# Fitting a nanobody to an Activator of Hsp90 ATPase homolog

The surface covered by this nanobody ran from a helical face, across a loop with exposed backbone, to strands bearing hydrophobic side chains, with acidic residues scattered around it. It belonged to an Activator of Hsp90 ATPase homolog 1-like family protein from Bacilli. Every structure and binding outcome described here was computed rather than measured.

Target sequence: MKHIKKEFLLNCKPEEAWQLVVDRNKYEKWAFAFQEGSTYTGDMGLNETISFADGSGDGLVSKVVVFDPEKEIKFSFLGEVTSGKYVEVPAFADMLEHYIFEPVGNQTKMFVDVAMDDEYYDMMNEMWDQAGIELIKLSN

Starting nanobody: QLQLVESGGGLVQAGGSLRLSCTASGSIKNSGWFRQGPGKEREFVAVIPRGNGITYYVDSVKGRFTISRDNAKNTLYLQMNSLKSEDTAVYYCAAMKHPGPGYAYWGKGTRVTVSS

Predicted complex (target, then binder):
Amino acid sequence: MKHIKKEFLLNCKPEEAWQLVVDRNKYEKWAFAFQEGSTYTGDMGLNETISFADGSGDGLVSKVVVFDPEKEIKFSFLGEVTSGKYVEVPAFADMLEHYIFEPVGNQTKMFVDVAMDDEYYDMMNEMWDQAGIELIKLSN
Amino acid sequence: QLQLVESGGGLVQAGGSLRLSCTASGSIKNSGWFRQGPGKEREFVAVIPRGNGITYYVDSVKGRFTISRDNAKNTLYLQMNSLKSEDTAVYYCAAMKHPGPGYAYWGKGTRVTVSS
């Protein structure tokens, strides 16, 4: 297991940077870097279940295990959906997705730490670089 | 269960070209190519996510390899040009169900040997 670690300097304050994640419409504008139609269902909040999906009937199901508005959010994955059918995958619980937002003057430094299977690290690392480009665009 | 079958591997001289194909038993979404060279770990080569028009490549193949997909045939392609001896590997087709942590589907691989 490897960790994708990224740091993006966003041209907005933490309140606005936070919304790029917790507002579904804004999330979709940068999450397409992973694939077209990337979105989520569920309301972001501590212990809430969030389903990451693309409208195809496939996706990932997660739980918000850290939720500190405008500062920090962390997801622990519970399982996957394939053709609309949920299958619990206990091994996913160690694969955390973690965002931290730190104010830097009138800007925000967004840290991303995503645990990834070794075989997918390089692919997902490239996708996160593209997502970062989109996040910075949206922050302007 | 999605099945992936690669074809198109073979022996080619340095500077030559090959086109790999990967035929899937069903619709493929995020899909790509990985390779494993002699004595090395499997590495990412290229991926084409579903529908967003973006392709991703490892730096060592940028400008030489092109990934594409024919959705009507459930087939993924890798056009490999200007081949180098360092490109010698078993090439694997892979498909992901979703972006993020999760299992992928893998083919059995097709061998590419680039001779000097």

Numbering is sequential along each chain and follows no antibody scheme. Each mutant was made from, and compared with, the best design so far, called the template.

## 1. N30D

The nanobody's N30 hydrogen-bonded to the backbone of target F34 and rested against target Q35. With aspartate there, the mutant was predicted to bind far worse. No reliable binding pose emerged. Aspartate cannot donate a side-chain hydrogen bond as asparagine can, and its charge may have suited this acidic surface poorly.

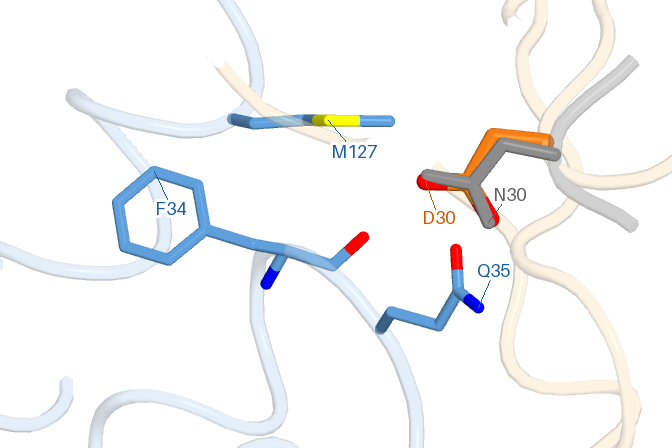
N30D, with the old side chain in gray, the new one in orange, and target F34, Q35 and M127 in blue. Throughout, dashed lines are the polar contacts of just the one model drawn; the text goes by what most predictions agree on, which may be fewer bonds.

## 2. N30Q

N30Q kept the amide that bonded to the target's F34 backbone but moved it one carbon farther out. This mutant ranked lower than the template. Its placement was uncertain, though a reasonable inference is that reach mattered here as well as chemistry.

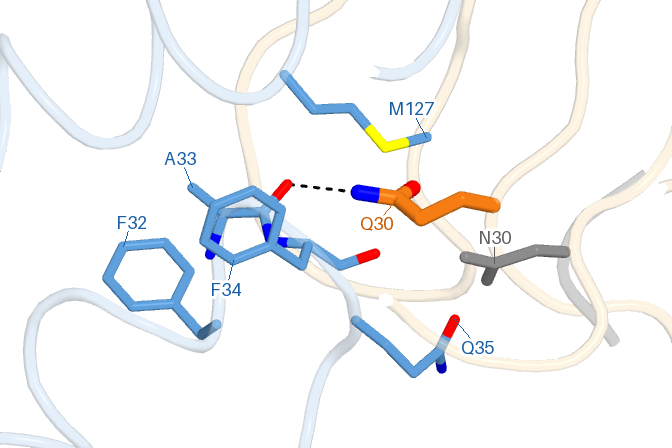
N30Q beside target residues F32 through Q35 and M127.

## 3. H98M

Nanobody H98 lay against target G59 and L60 and hydrogen-bonded to target E80. Methionine in its place made a poorer predicted binder. The model settled on no convincing arrangement, perhaps because a flexible, nonpolar chain could not replace the ring's bond to E80.

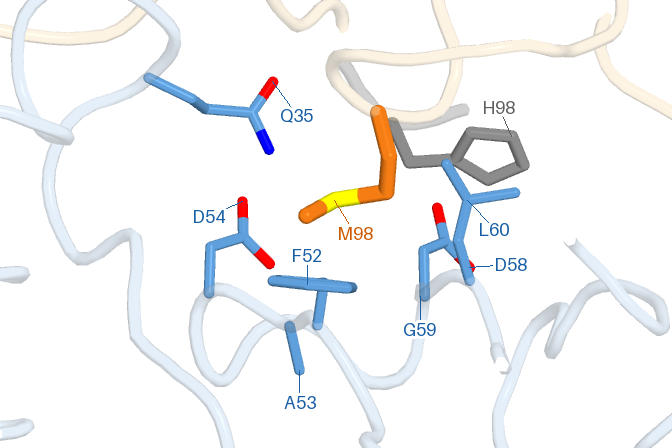
H98M among target residues including F52, D58, G59 and L60.

## 4. G51E/K97A

In the nanobody, G51 only grazed target E36, while K97 formed a salt bridge with target E80 and a hydrogen bond with target T82. Together, the mutations were predicted to destabilize the complex greatly. No trustworthy contacts could be read. Adding an acid near E36 and removing the partner of E80 could each have hurt, but neither was tested alone.

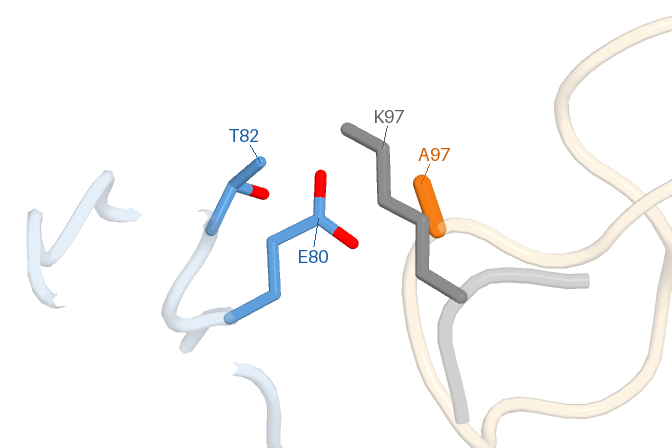
K97A near target E80 and T82, with the mutant laid onto the template's pose.

## 5. I54L/P101V

Both mutations exchanged one nonpolar side chain for another: I54 had touched target F32, and P101 had nestled against target L60, F77 and M95. The pair ranked lower. The pose was unresolved, so it is only a guess that shape mattered at one or both sites.

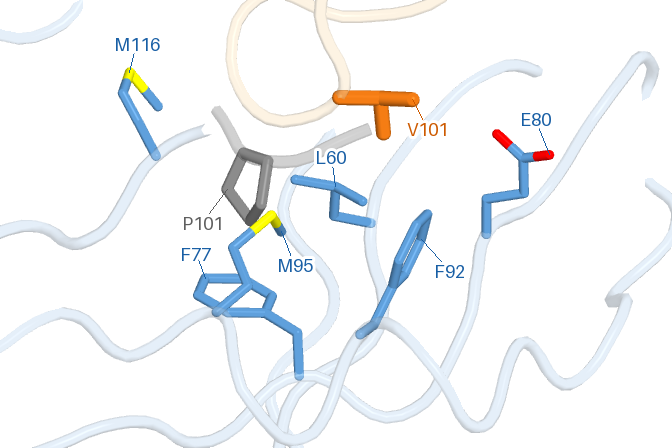
P101V with target residues including L60, F77, F92 and M95.

## 6. H98L

Leucine replaced the histidine that sat on target G59 and L60 and bonded to E80. The result was a far poorer predicted binder, with no dependable pose. Like methionine, leucine offers bulk without a hydrogen-bond donor, suggesting that histidine's polarity or flat shape was important.

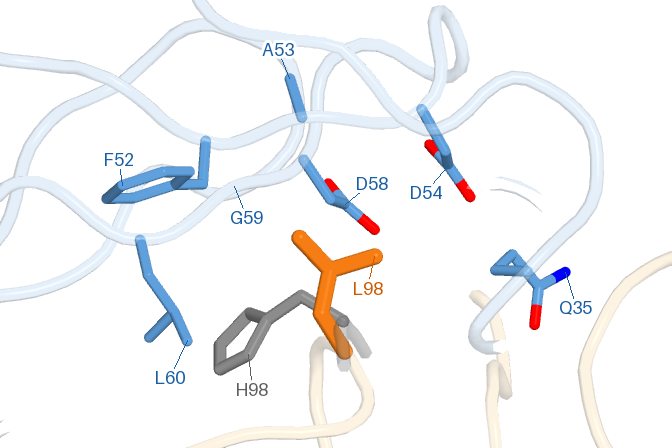
H98L with nearby target residues including Q35, F52, G59 and L60.

## 7. K29G/R50S

Nanobody K29 formed a salt bridge with target D58. R50 formed another with target D54 and also bonded to the target backbone at E36 and D54. The double mutant was predicted to bind much worse. It could not be placed with confidence. Losing both positive charges beside an acidic patch may explain this, as might a loop loosened by glycine.

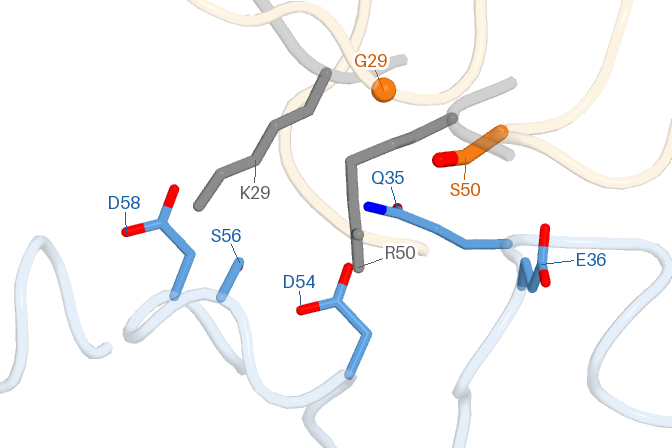
K29G/R50S near target Q35, E36, D54, S56 and D58.

## 8. P101T

This mutation put threonine where proline had met target L60, F77 and M95. It ranked far lower, and the binding geometry was again unclear. The proline ring may have shaped the nanobody's long third binding loop, and a hydroxyl probably suited these hydrophobic neighbors poorly.

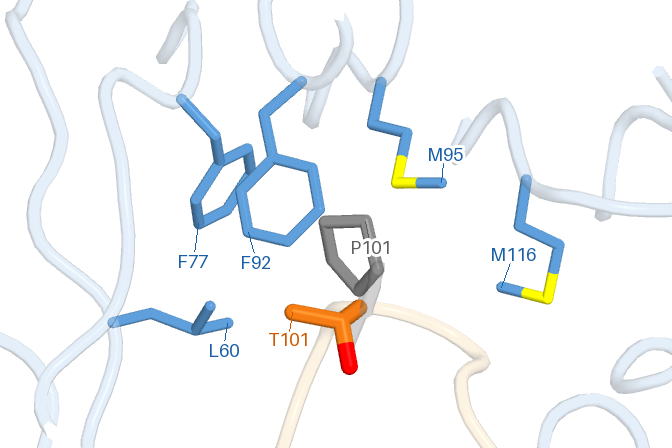
P101T beside target L60, F77, F92, M95 and M116.

## 9. N30T/G100R

N30 had engaged the target's F34 backbone and Q35, whereas G100 had only brushed target L60, M116 and M124. This mutant was predicted to bind far better and became the template.

T30 kept the F34 bond and added hydrogen bonds with Q35. R100 reached target Y27 with a hydrogen bond and target E97 with a salt bridge. Elsewhere, the nanobody's own F34 gained contact with target E119 and M123. Richer hydrogen bonding and the filling of space left by glycine were both plausible contributors, but their shares could not be separated.

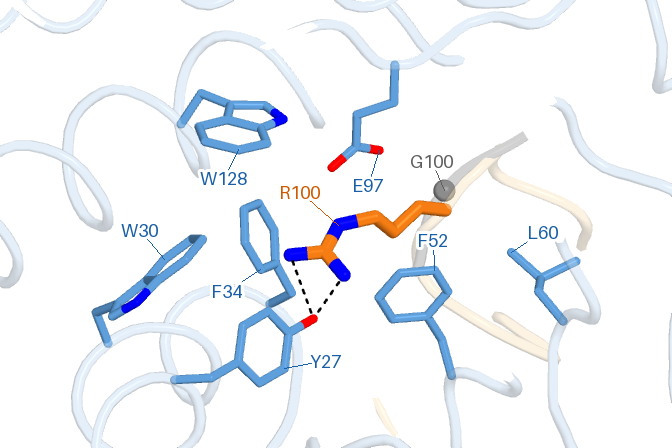
G100R among target residues including Y27, F52, L60 and E97.

## 10. V47I/R100V

Nanobody V47 rested on target M123 and M127, and R100 held target Y27 and E97. Changing both was predicted to destabilize the complex severely.

The nanobody shifted, with I47 meeting target M123 and E126 and V100 touching target F52. The arginine's polar contacts vanished, as did the salt bridge from nanobody R42 to target E119. Extra bulk at 47, lost reach at 100, or both may have been responsible.

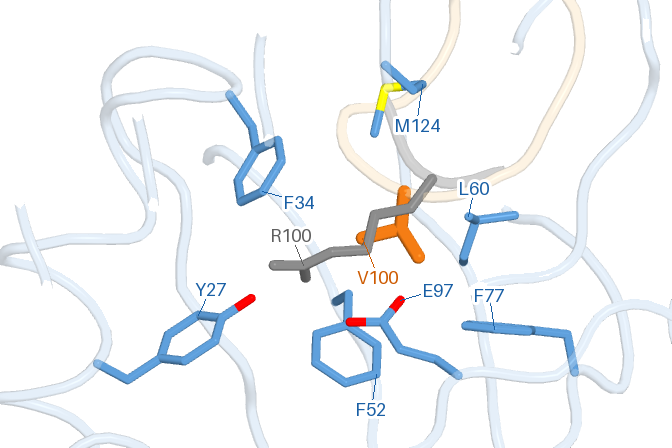
R100V with target residues including Y27, F52 and E97.

## 11. P49S

Nanobody P49 made only glancing contact with target A33, F34, Q35 and M127. Serine gave a better predicted binder and was carried forward.

S49 hydrogen-bonded to the target's A33 backbone, something proline's side chain cannot do, which probably helped. Nanobody R50 also gained a salt bridge with target E36, while target M127 traded contact with nanobody V47 for T30 and M96.

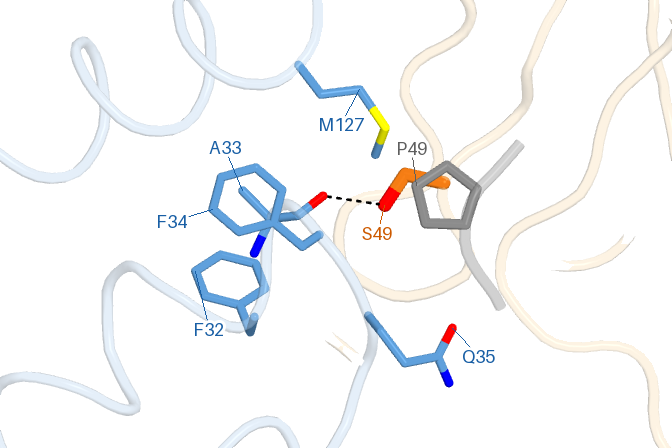
P49S alongside target F32 through Q35 and M127.

## 12. R50S/N52T

In the template, R50 lay against target Q35 and paired with target E36, while N52 touched target F32 and A33. The mutant ranked higher and became the new template.

S50 bonded to the E36 backbone, and T52 kept the same neighbors. Nanobody K29 left target S56 and D58 to bond with the backbone of E36 and D54. It may thus have taken over part of the arginine's role, an option absent in K29G/R50S, although R50S was never tested alone.

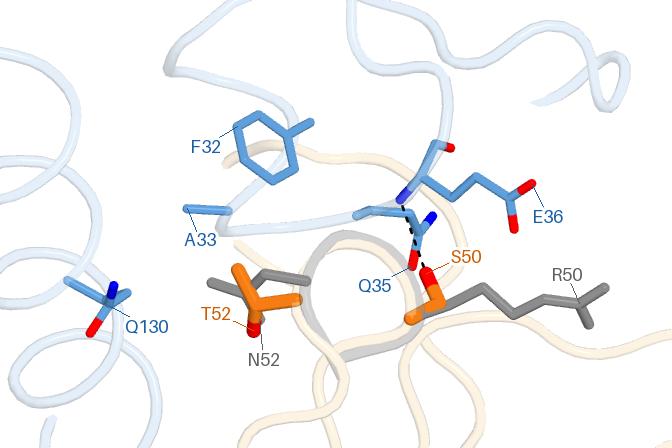
R50S/N52T near target F32, A33, Q35, E36 and Q130.

## 13. R100Y

By now R100 hydrogen-bonded to target Y27 and Y99, leaned on F52 and formed a salt bridge with E97. With tyrosine instead, the design ranked about the same, and the template kept arginine.

Y100 lay against target L60 and made none of those polar contacts. The contacts do not explain the tie, but it suggests that a large side chain could serve without the salt bridge.

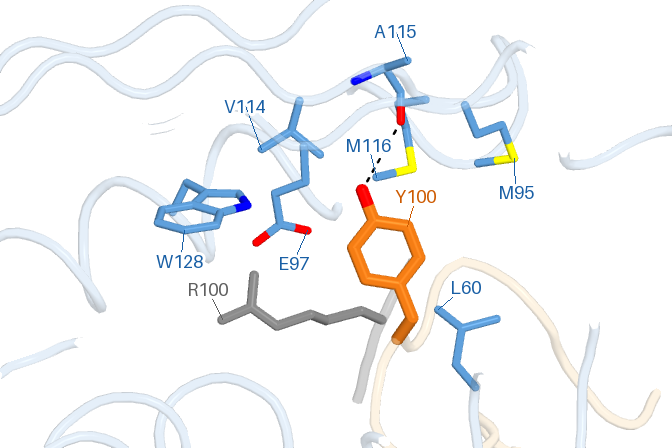
R100Y among target residues including L60, E97, M116 and W128.

## 14. S49N

Asparagine replaced the serine bonded to the target's A33 backbone. Predicted binding was essentially unchanged, so S49 stayed.

N49 preserved that bond, and both it and nanobody T52 bonded to target Q130. These gains may have been offset by lost packing of nanobody Y56 on target M127 and of R100 on target Y27.

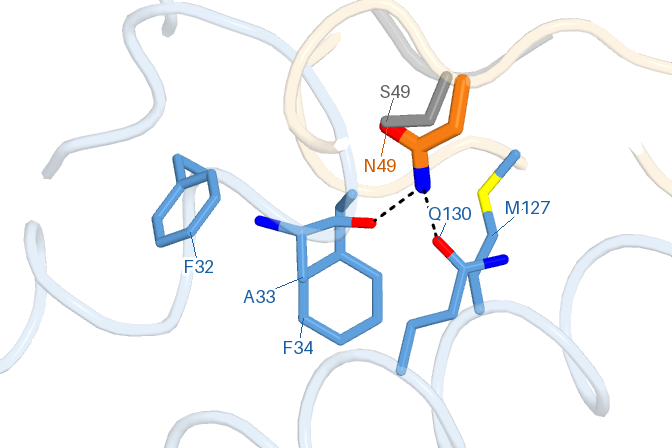
S49N beside target F32, A33, F34, M127 and Q130.

## 15. T30D/R100P

T30 hydrogen-bonded with target F34 and Q35 and touched M127, while R100 reached target Y27, F52, E97 and Y99. This combination was a much poorer predicted binder.

D30 kept a backbone hydrogen bond with Q35 but lost threonine's other bonds. P100 touched only target F34 and M124. The earlier N30D result made aspartate a likely culprit, though proline's short reach and rigid backbone may have added to the cost.

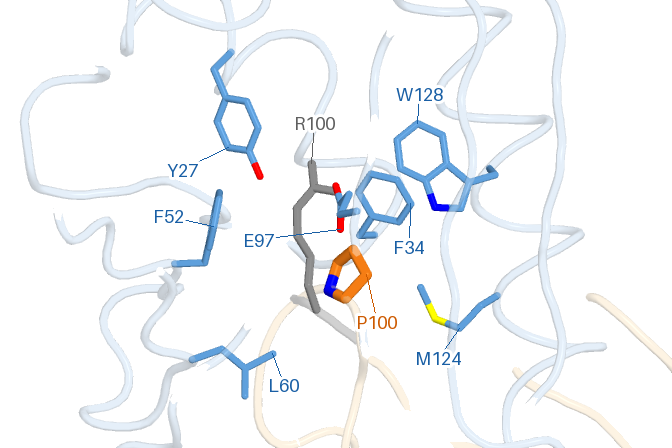
R100P with target residues including Y27, F34, E97 and M124.

## 16. T30L

Leucine alone replaced the threonine that bonded with target F34 and Q35. The mutation was predicted to destabilize the complex sharply.

L30 still touched target Q35 and M127, but its hydrogen bonds were gone, and neighboring K29 lost its bond to the target's E36 backbone. New contacts from nanobody G51, I54 and Y56 did not compensate. Packing apparently could not substitute for a compact hydrogen-bond donor.

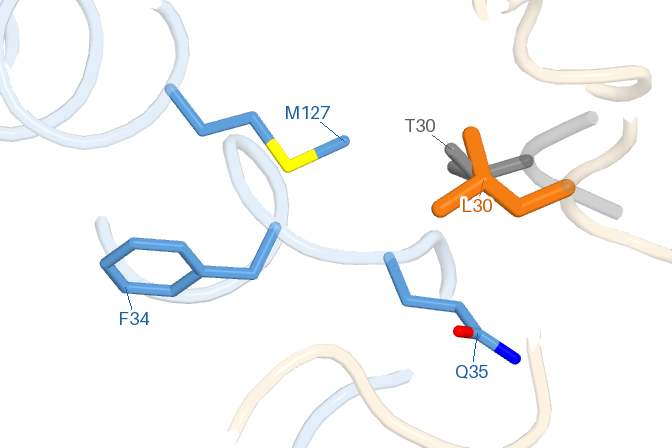
T30L near target F34, Q35 and M127.

## The final design

The best design was mutant 12, which carried N30T/P49S/R50S/N52T/G100R. It ranked far higher than the starting nanobody, and its interface was predicted with confidence.

Final sequence: QLQLVESGGGLVQAGGSLRLSCTASGSIKTSGWFRQGPGKEREFVAVISSGTGITYYVDSVKGRFTISRDNAKNTLYLQMNSLKSEDTAVYYCAAMKHPRPGYAYWGKGTRVTVSS

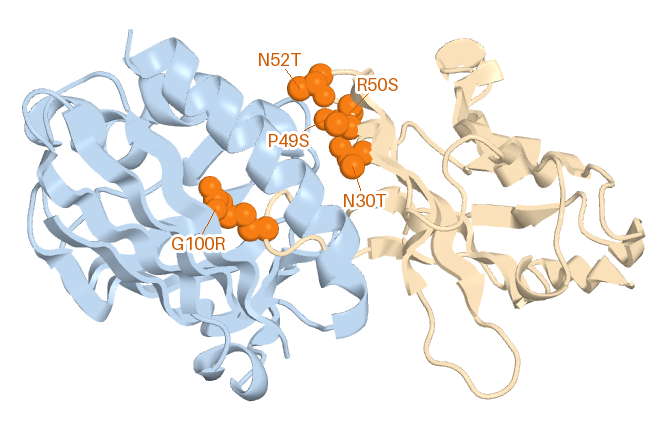
The whole final complex, with the target in pale blue, the nanobody in pale orange and side chains that differ from the start as orange spheres.

## What this target wants from a binder

The predictions favored small polar side chains that bond to the target's backbone from A33 to E36. That meant threonine at nanobody position 30, serine or asparagine at 49, and serine at 50 when accompanied by K29 and T52.

In the long binding loop, they favored keeping K97 and H98 beside target E80 and P101 against the hydrophobic patch around target L60, with the clearest evidence for H98 and P101. Position 100 accommodated a large side chain, with arginine and tyrosine ranking alike. On the target's helix from E119 to M127, nanobody F34, F44, V47, Y56 and W106 supplied packing and R42 a salt bridge, though most of these were never varied.

The predictions disfavored aspartate, glutamine or leucine at 30, methionine or leucine at 98, and threonine at 101. Paired mutations that removed K29 or K97, or put valine or proline at 100, also ranked far lower, although the blame could not be assigned to one mutation.